The target is a cupin domain-containing protein from unclassified Halobacteriales.

Target sequence: MSEQASTPQIRRVEDIEYESVGAADGMEKGVLVGEEHGAPNLAIRRFTLAPGGSVPRHTNEIEHEQYVLEGEYVVGIDDTEYTVSAGDTLHIPAGVVHWYRNEGDEQGAFLCAVPTGDDEIKLVE

Starting minibinder sequence: HNHYYAGMSPEQLAQLAQEKREFNQMARRMTLMMYEKLKALKKAGDEEGAKEMKKYMRREYRKMNKYFNENFGPKALAAKAAAAQ

Predicted starting complex, target first:
């Protein structure tokens, strides 16, 4: 009953369902393509962070690679704050404390690439 | 081998998924509506109003987040599964 390699997928922008992120205020997540769509090793997600939204300090057991799509917002990584804007790329190592805050008037958004597996959010505060 | 079978029927899971989808759609609409109001205040040059609008938006995010976690978060899902037995 073995299956062949994954079937090619085109995920249309209008078909992406967004879900509130329970650990965050004003953040939504859409899985653009991932394990549930037949991608065995990687997932690409799009997150939005509305004006005034935030994500508290937390860690993840897996690394995150992000590309900023929209807006300008603050990302804290360990003890350093960074202002990031559209076009910037981030690497957040596994286990590293980070947080987000959008104090601006424009929506923030980023792509997030992760390995498949448990992406549990562990709140620090 | 769907571990949701341990506590909820397919019908209960479908109902929960629909409720979650409806909440997410409402939350997106509310957030977009607040964002449009913020943009209008900024365009009008009403900086005090924009600041107050962002404070309001943060309060509304917290309310929506609380509702989400209480109804669809991992603890809530575990409680619903236990009650369904």
């Amino acid at each position: 009953m073995s299956e062949q390699a994954s079937t090619p997928q085109i995920r249309r922008v209008e078909d992406i369902e967004y879900e509130s992120v329970g650990a965050a205020d004003g953040m939504e997540k859409g899985v653009l393509v991932g394990e549930e769509h037949g991608a065995p090793n990687l997932a690409i997600r799009r997150f939005t962070l509305a004006p005034g939204g935030s994500v508290p300090r937390h860690t993840n057991e897996i690394e995150h690679e992000q590309y900023v799509l929209e807006g300008e917002y603050v990302v804290g990584i360990d003890d350093t704050e960074y202002t990031v804007s559209a076009g910037d790329t981030l690497h957040i190592p596994a286990g590293v404390v980070h947080w987000y805050r959008n104090e601006g008037d424009e929506q923030g958004a980023f792509l997030c690439a992760v390995p498949t597996g448990d992406d549990e959010i562990k709140l620090v505060e | 081998h769907n571990h949701y079978y341990a506590g909820m029927s397919p019908e209960q899971l479908a109902q929960l998924a629909q409720e979650k989808r409806e909440f997410n759609q409402m939350a997106r609409r509310m957030t977009l509506m607040m964002y449009e109001k913020l943009k209008a205040l900024k365009k009008a040059g009403d900086e005090e109003g924009a600041k107050e609008m962002k404070k309001y938006m943060r309060r509304e995010y917290r309310k929506m987040n609380k509702y989400f976690n209480e109804n669809f978060g991992p603890k809530a899902l575990a409680a619903k599964a236990a009650a369904a037995q």

Every structure and binding effect described here is inferred by computation, not observed in an experiment.

Relative to the starting design, is the binder's K42E variant predicted to hold the target more tightly or more loosely?

Result: Far more loosely, so the starting design stays. In helix 1 of the binder, K42 rests against target D105 and forms a salt bridge with it. With glutamate there, the binder cannot be placed reliably, probably because an attraction becomes a repulsion between two acids.

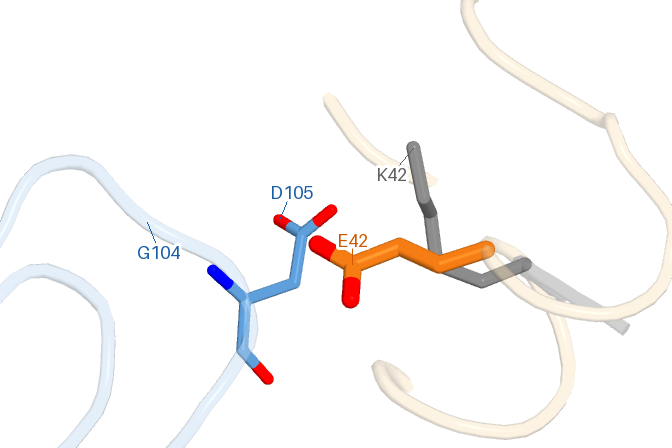
K42E is overlaid on the earlier pose near target G104 and D105, with the old side chain gray, the new one orange and target residues blue. Each close-up shows one of several predicted models, with close polar atoms joined by dashes; the discussion ignores those that don't recur across predictions.

Does modelled binding survive the binder mutation Y61E intact?

Result: No, it weakens sharply, and the mutation is dropped. Y61, in helix 2, lies against target D25, G26 and A50 through G53, and hydrogen-bonds to the backbone of target P51. The variant has no dependable binding arrangement. A flat ring seems to suit this glycine-rich surface, whereas glutamate would cover less of it and bring negative charge near target D25.

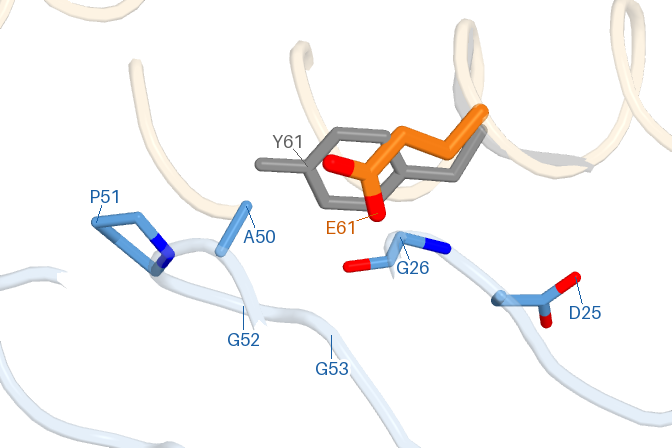
Y61E is overlaid on the earlier pose beside target D25, G26 and A50 through G53.

Is L32D in the binder predicted to be favourable or unfavourable for binding?

Result: Favourable, and this variant becomes the current lead. Neither leucine nor aspartate at this helix 1 position makes lasting contact with the target, so the contacts do not explain the gain.

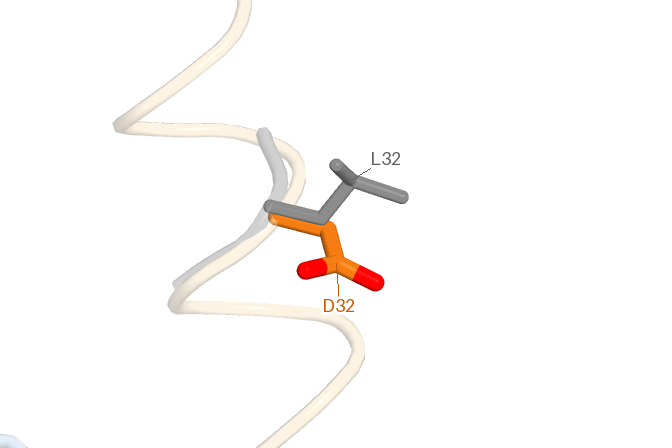
L32D is shown with no target residue near enough to draw.

Are the binder mutations F23Y and K54R together expected to strengthen binding?

Result: No, they probably weaken it greatly, and neither is kept. In helix 1, F23 only grazes target S20. In helix 2, K54 forms a salt bridge with target D105 and a hydrogen bond to the backbone of target E103. Both substitutions are conservative, yet the variant finds no convincing fit, and this round cannot apportion the blame.

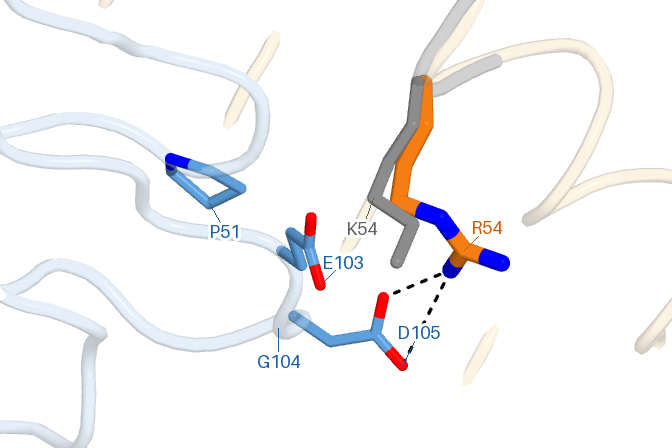
K54R is shown with target P51, E103, G104 and D105.

Is the binder's F68N variant modelled as a weaker or stronger partner for the target?

Result: Stronger, it appears, and F68N joins L32D in the current lead. F68, in helix 2, sits against target E19, S20 and G22, while asparagine only brushes target S20, V21 and G22. Binder K20 also loses its packing against target E19, and binder N24 loses a hydrogen bond to target S20. These losses do not explain the gain, though a small polar side chain may suit this polar loop better.

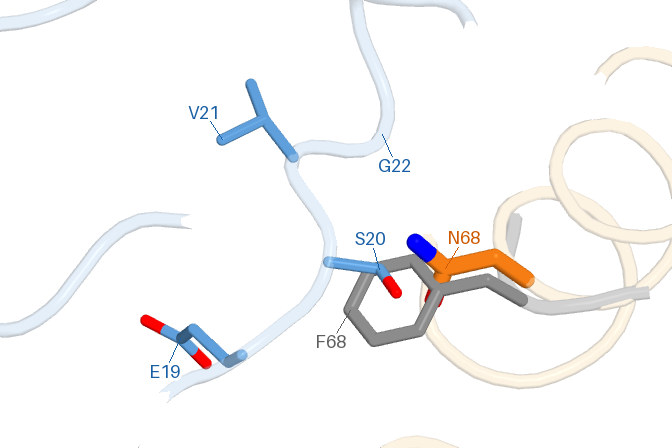
F68N is shown beside target E19, S20, V21 and G22.

Would you expect F23M with A27M in the binder to leave the target bound more firmly than the current lead does?

Result: No, much less firmly in the prediction, and the pair is discarded. In helix 1, position 23 loses its faint contact with target S20, while M27 skims that serine just as alanine does. Such small contact changes do not account for so large a drop.

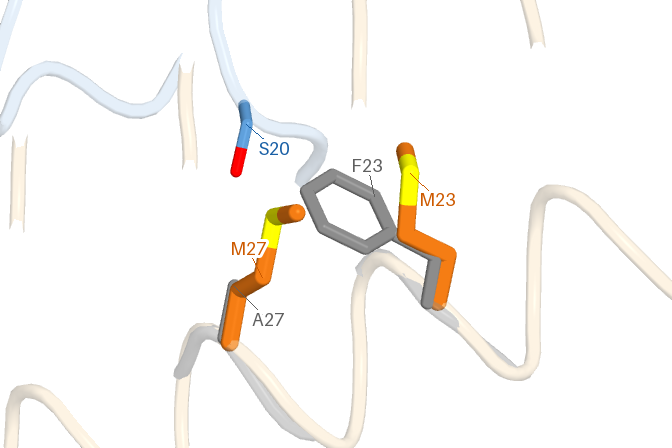
F23M and A27M are shown near target S20.

Relative to the current lead, is a binder with Y35D and R58P computed to be tighter or looser?

Result: Far looser, so the lead stands. Y35, in helix 1, nestles against target P51, E106 and Q107 and hydrogen-bonds to the Q107 backbone. R58, in helix 2, leans on target G52. The variant has no reliable placement. Aspartate would put an acid near target E106, and proline could distort the helix, so either might be responsible.

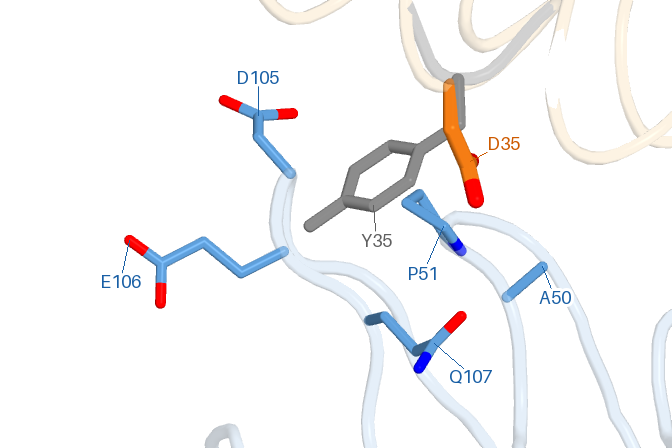
Y35D is overlaid on the earlier pose near target P51, E106 and Q107.

Does predicted binding come through the binder mutations R28A and R62K intact?

Result: No, it weakens severely, and both are set aside. R28, in helix 1, lies against target Y18 and E28 and forms a salt bridge with the latter. R62, in helix 2, hardly reaches target D25. No trustworthy complex emerges. Losing the long, charged side chain at 28 is the likelier cause, although it is not tested alone.

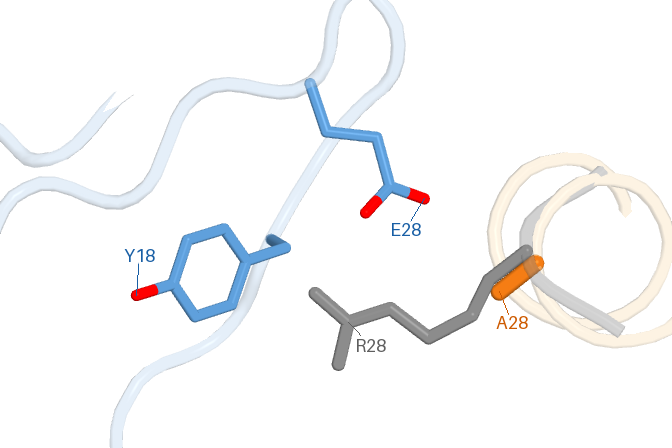
R28A is overlaid on the earlier pose beside target Y18 and E28.

Would you call K42H with Y61F in the binder favourable or unfavourable for computed binding?

Result: Strongly unfavourable, and the lead is unchanged. H42 makes a hydrogen bond to target D105 in place of lysine's salt bridge and packing. F61 covers the same target residues as tyrosine but, lacking the hydroxyl, loses the bond to the target's P51 backbone. Either the charge or the hydroxyl may matter, or both.

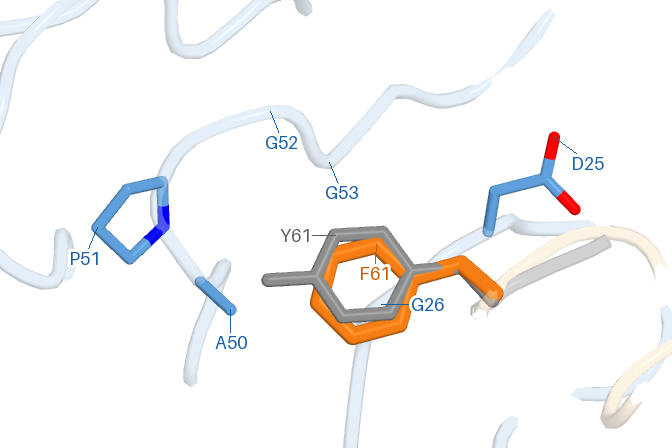
Y61F is shown with target D25, G26 and A50 through G53.

Is N24P in the binder likely to strengthen modelled binding?

Result: No, it probably weakens it a great deal, so asparagine stays. N24, in helix 1, touches target E19 and hydrogen-bonds to the backbone of target S20. With proline, the binder's placement becomes uncertain, plausibly because proline cannot donate a hydrogen bond and tends to kink helices.

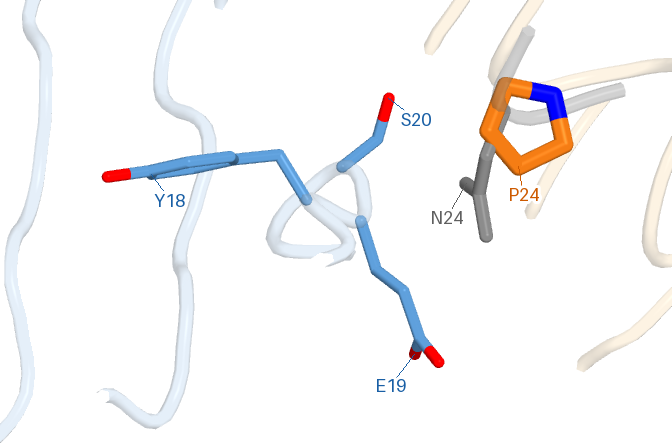
N24P is shown near target Y18, E19 and S20.

Is a binder carrying N65S and G73S predicted to be a weaker or stronger partner?

Result: Stronger, it appears, and both mutations enter the current lead. In helix 2, N65 hydrogen-bonds to target D25 and the backbone of target G22. The shorter serine keeps the bond to D25 and moves its backbone bond to target A24, while binder N68 now settles against target G22. Binder position 73, in a loop, has no persistent target contact before or after. A better fit around position 65 is a reasonable explanation, but neither mutation is isolated.

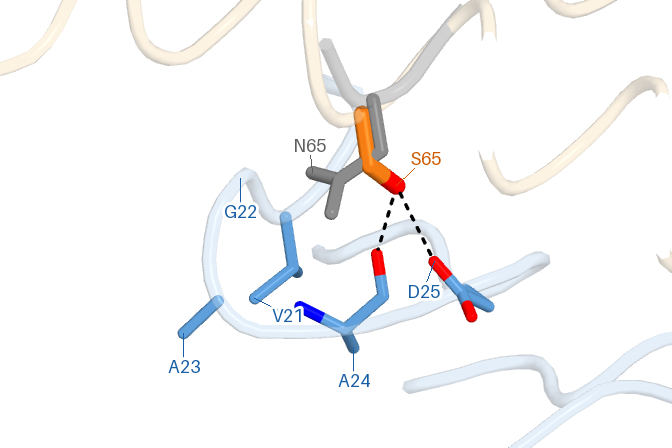
N65S is shown alongside target V21 through D25.

What do you think: do H1Q and R21K in the binder leave the target bound more firmly in the prediction?

Result: No, about as firmly, so the current lead is retained. Position 1, at the binder's tip, makes no sustained target contact with either side chain. In helix 1, R21K gives up only a glancing contact with target E17, which apparently matters little.

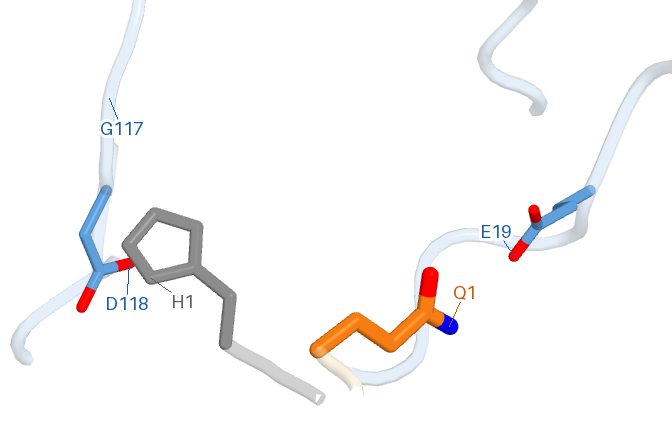
H1Q is shown with target E19, G117 and D118.

Compared with the current lead, do Y35Q and R58Y make a tighter or a looser binder in the computation?

Result: A much looser one, and neither is adopted. Binder Y35 now hydrogen-bonds to target E106 as well as to the Q107 backbone, and binder R58 rests on target G52. The variant cannot be positioned with confidence. Glutamine may be a poor substitute for the ring's broad surface, and tyrosine may fit badly at 58.

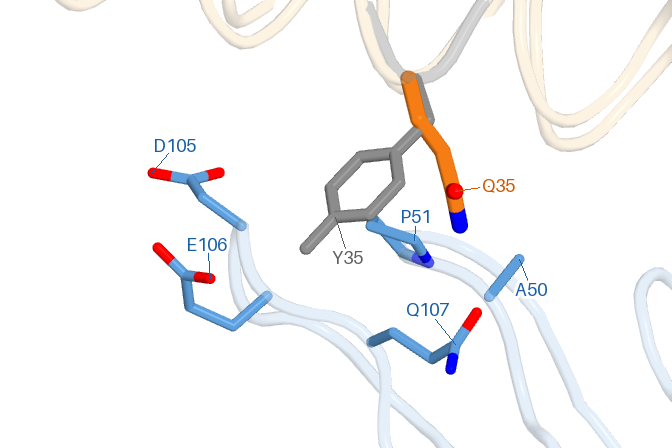
Y35Q is overlaid on the earlier pose near target P51, E106 and Q107.

Does computed binding survive K54N in the binder intact?

Result: No, it weakens, and lysine stays. K54's links to target E103 and D105 disappear, and the binder sits differently, with N54 touching and hydrogen-bonding to target T59 and the backbone of target G95. Short, neutral asparagine presumably cannot replace lysine at the original site. Charge alone may not suffice either, since K54R also fares poorly, albeit alongside F23Y.

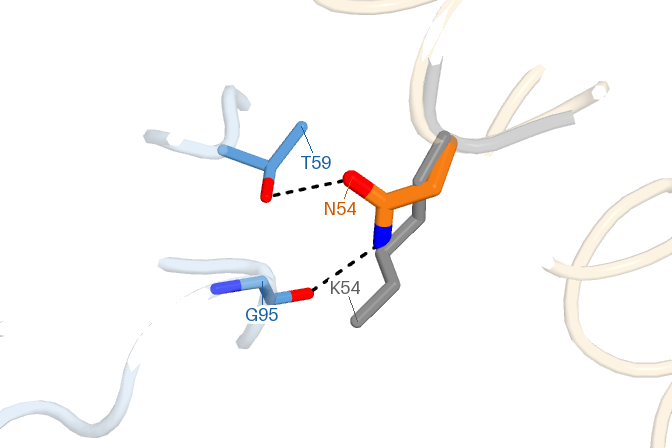
K54N is shown near target T59 and G95, with the old binder overlaid on the new pose.

Is the binder mutation R58Y, by itself, favourable or unfavourable for predicted binding?

Result: Very unfavourable, so it is not carried forward. Arginine's contact with target G52 is lost, and the binder adopts another orientation, with Y58 against target N60 and E61. A flexible side chain may fit the original site better than a rigid one. This mutation could account for the drop when paired with Y35Q, which leaves the effect of Y35Q unknown.

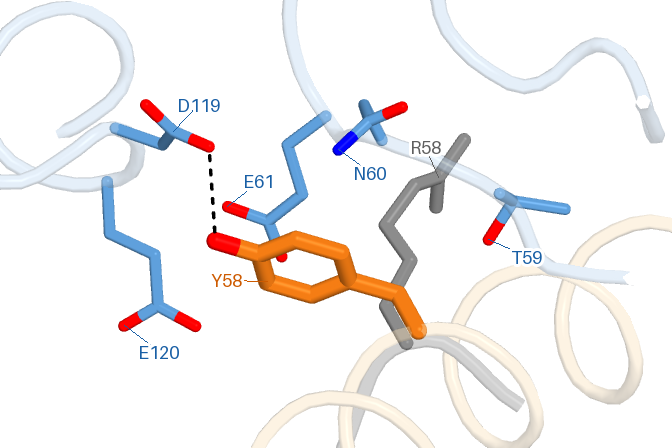
R58Y is shown near target T59, N60 and E61, with the old binder overlaid on the new pose.

Is F23H in the binder expected to strengthen binding?

Result: No, it probably weakens it markedly, and phenylalanine remains. Position 23 loses its light touch on target S20, and binder N68 loses the hydrogen bond it makes to that residue's backbone in the current lead. Tyrosine and methionine at 23 also appear in much poorer variants, though with other mutations. Phenylalanine may help hold the binder's helices in register, an indirect role the target contacts cannot establish.

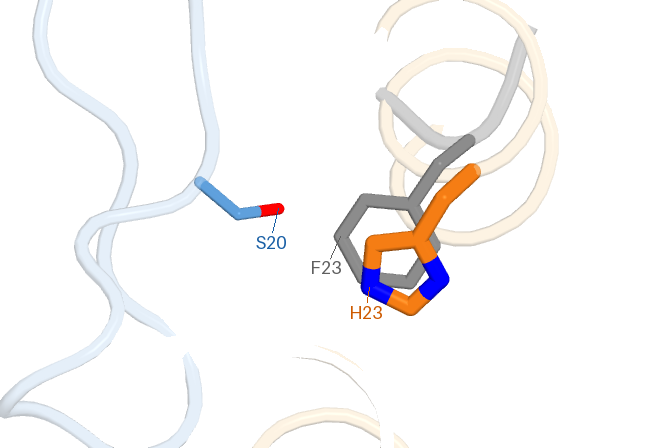
F23H is shown beside target S20.

Is the binder's K20Q variant computed to be a weaker or stronger partner for the target?

Result: Weaker, it appears, so the lead holds. K20, in helix 1, forms a salt bridge with target E19, whereas neutral glutamine scarcely meets it. The lost charge pairing is the likely cost.

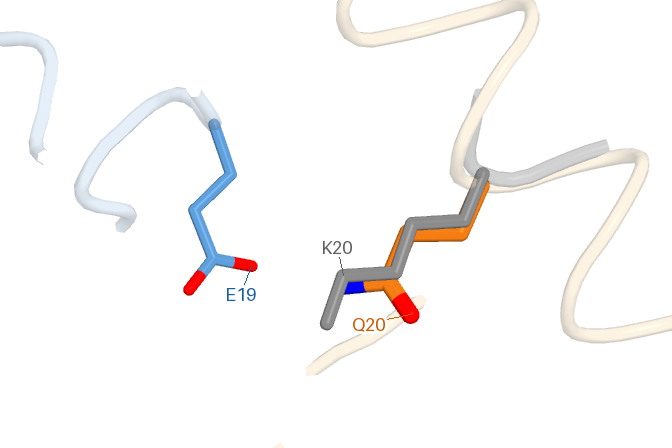
K20Q is shown with target E19.

Would you predict that R62K alone in the binder leaves the target bound more firmly than the current lead does?

Result: No, the modelled hold is about the same, and arginine is kept. In the current lead, R62 forms a salt bridge with target D25, and lysine preserves it, so either positive side chain seems to serve. This also points toward R28A as the trouble in the earlier pair, although the lead has changed since then.

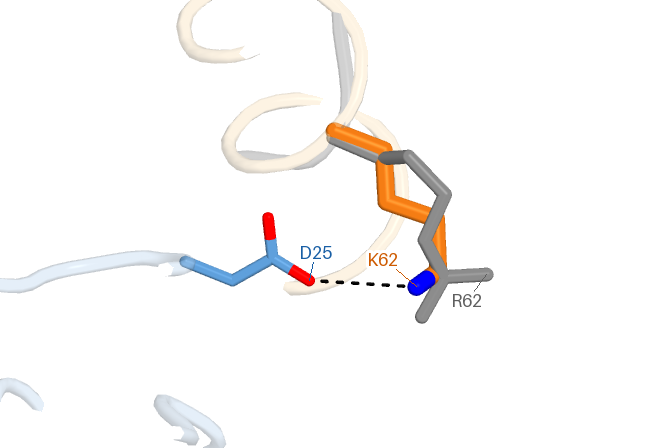
R62K is shown with target D25.

The best design overall carries L32D, F68N, N65S and G73S. It is predicted to bind far better than the starting design, with a confidently modelled interface.

Final sequence: HNHYYAGMSPEQLAQLAQEKREFNQMARRMTDMMYEKLKALKKAGDEEGAKEMKKYMRREYRKMSKYNNENFSPKALAAKAAAAQ

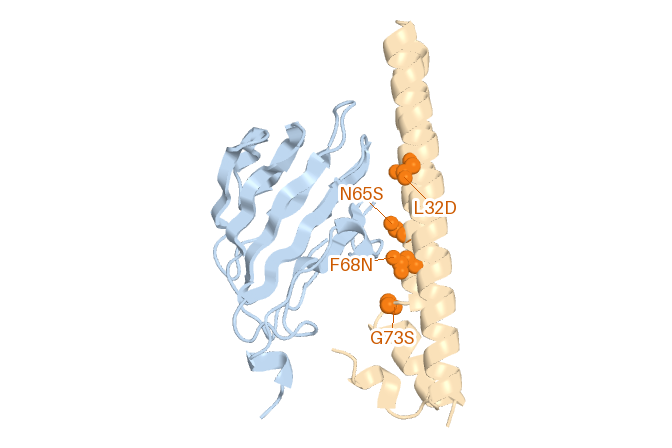
The final complex is shown with the target pale blue, the binder pale orange and the side chains that differ from the start as orange spheres.

What, then, does this target want from a binder? The predictions favour positive side chains facing its acidic residues: binder K20 with target E19, binder R28 with target E28, binder K42 and K54 with target D105, and arginine or lysine at binder position 62 with target D25. Around target P51 and G52, they favour keeping the binder's Y35 and Y61, which combine broad rings with hydrogen bonds to the target backbone, supported by binder L38, M57 and R58.

Along the target loop from S20 to D25, the preferred design uses small polar side chains, binder N24, S65, N68 and N69, to bond with the backbone. The predictions also favour binder F23 and D32, despite their having little or no target contact. They argue against acids at binder positions 42 and 61, against neutralising the salt bridges, against tyrosine at 58, and against proline in the contacting helices.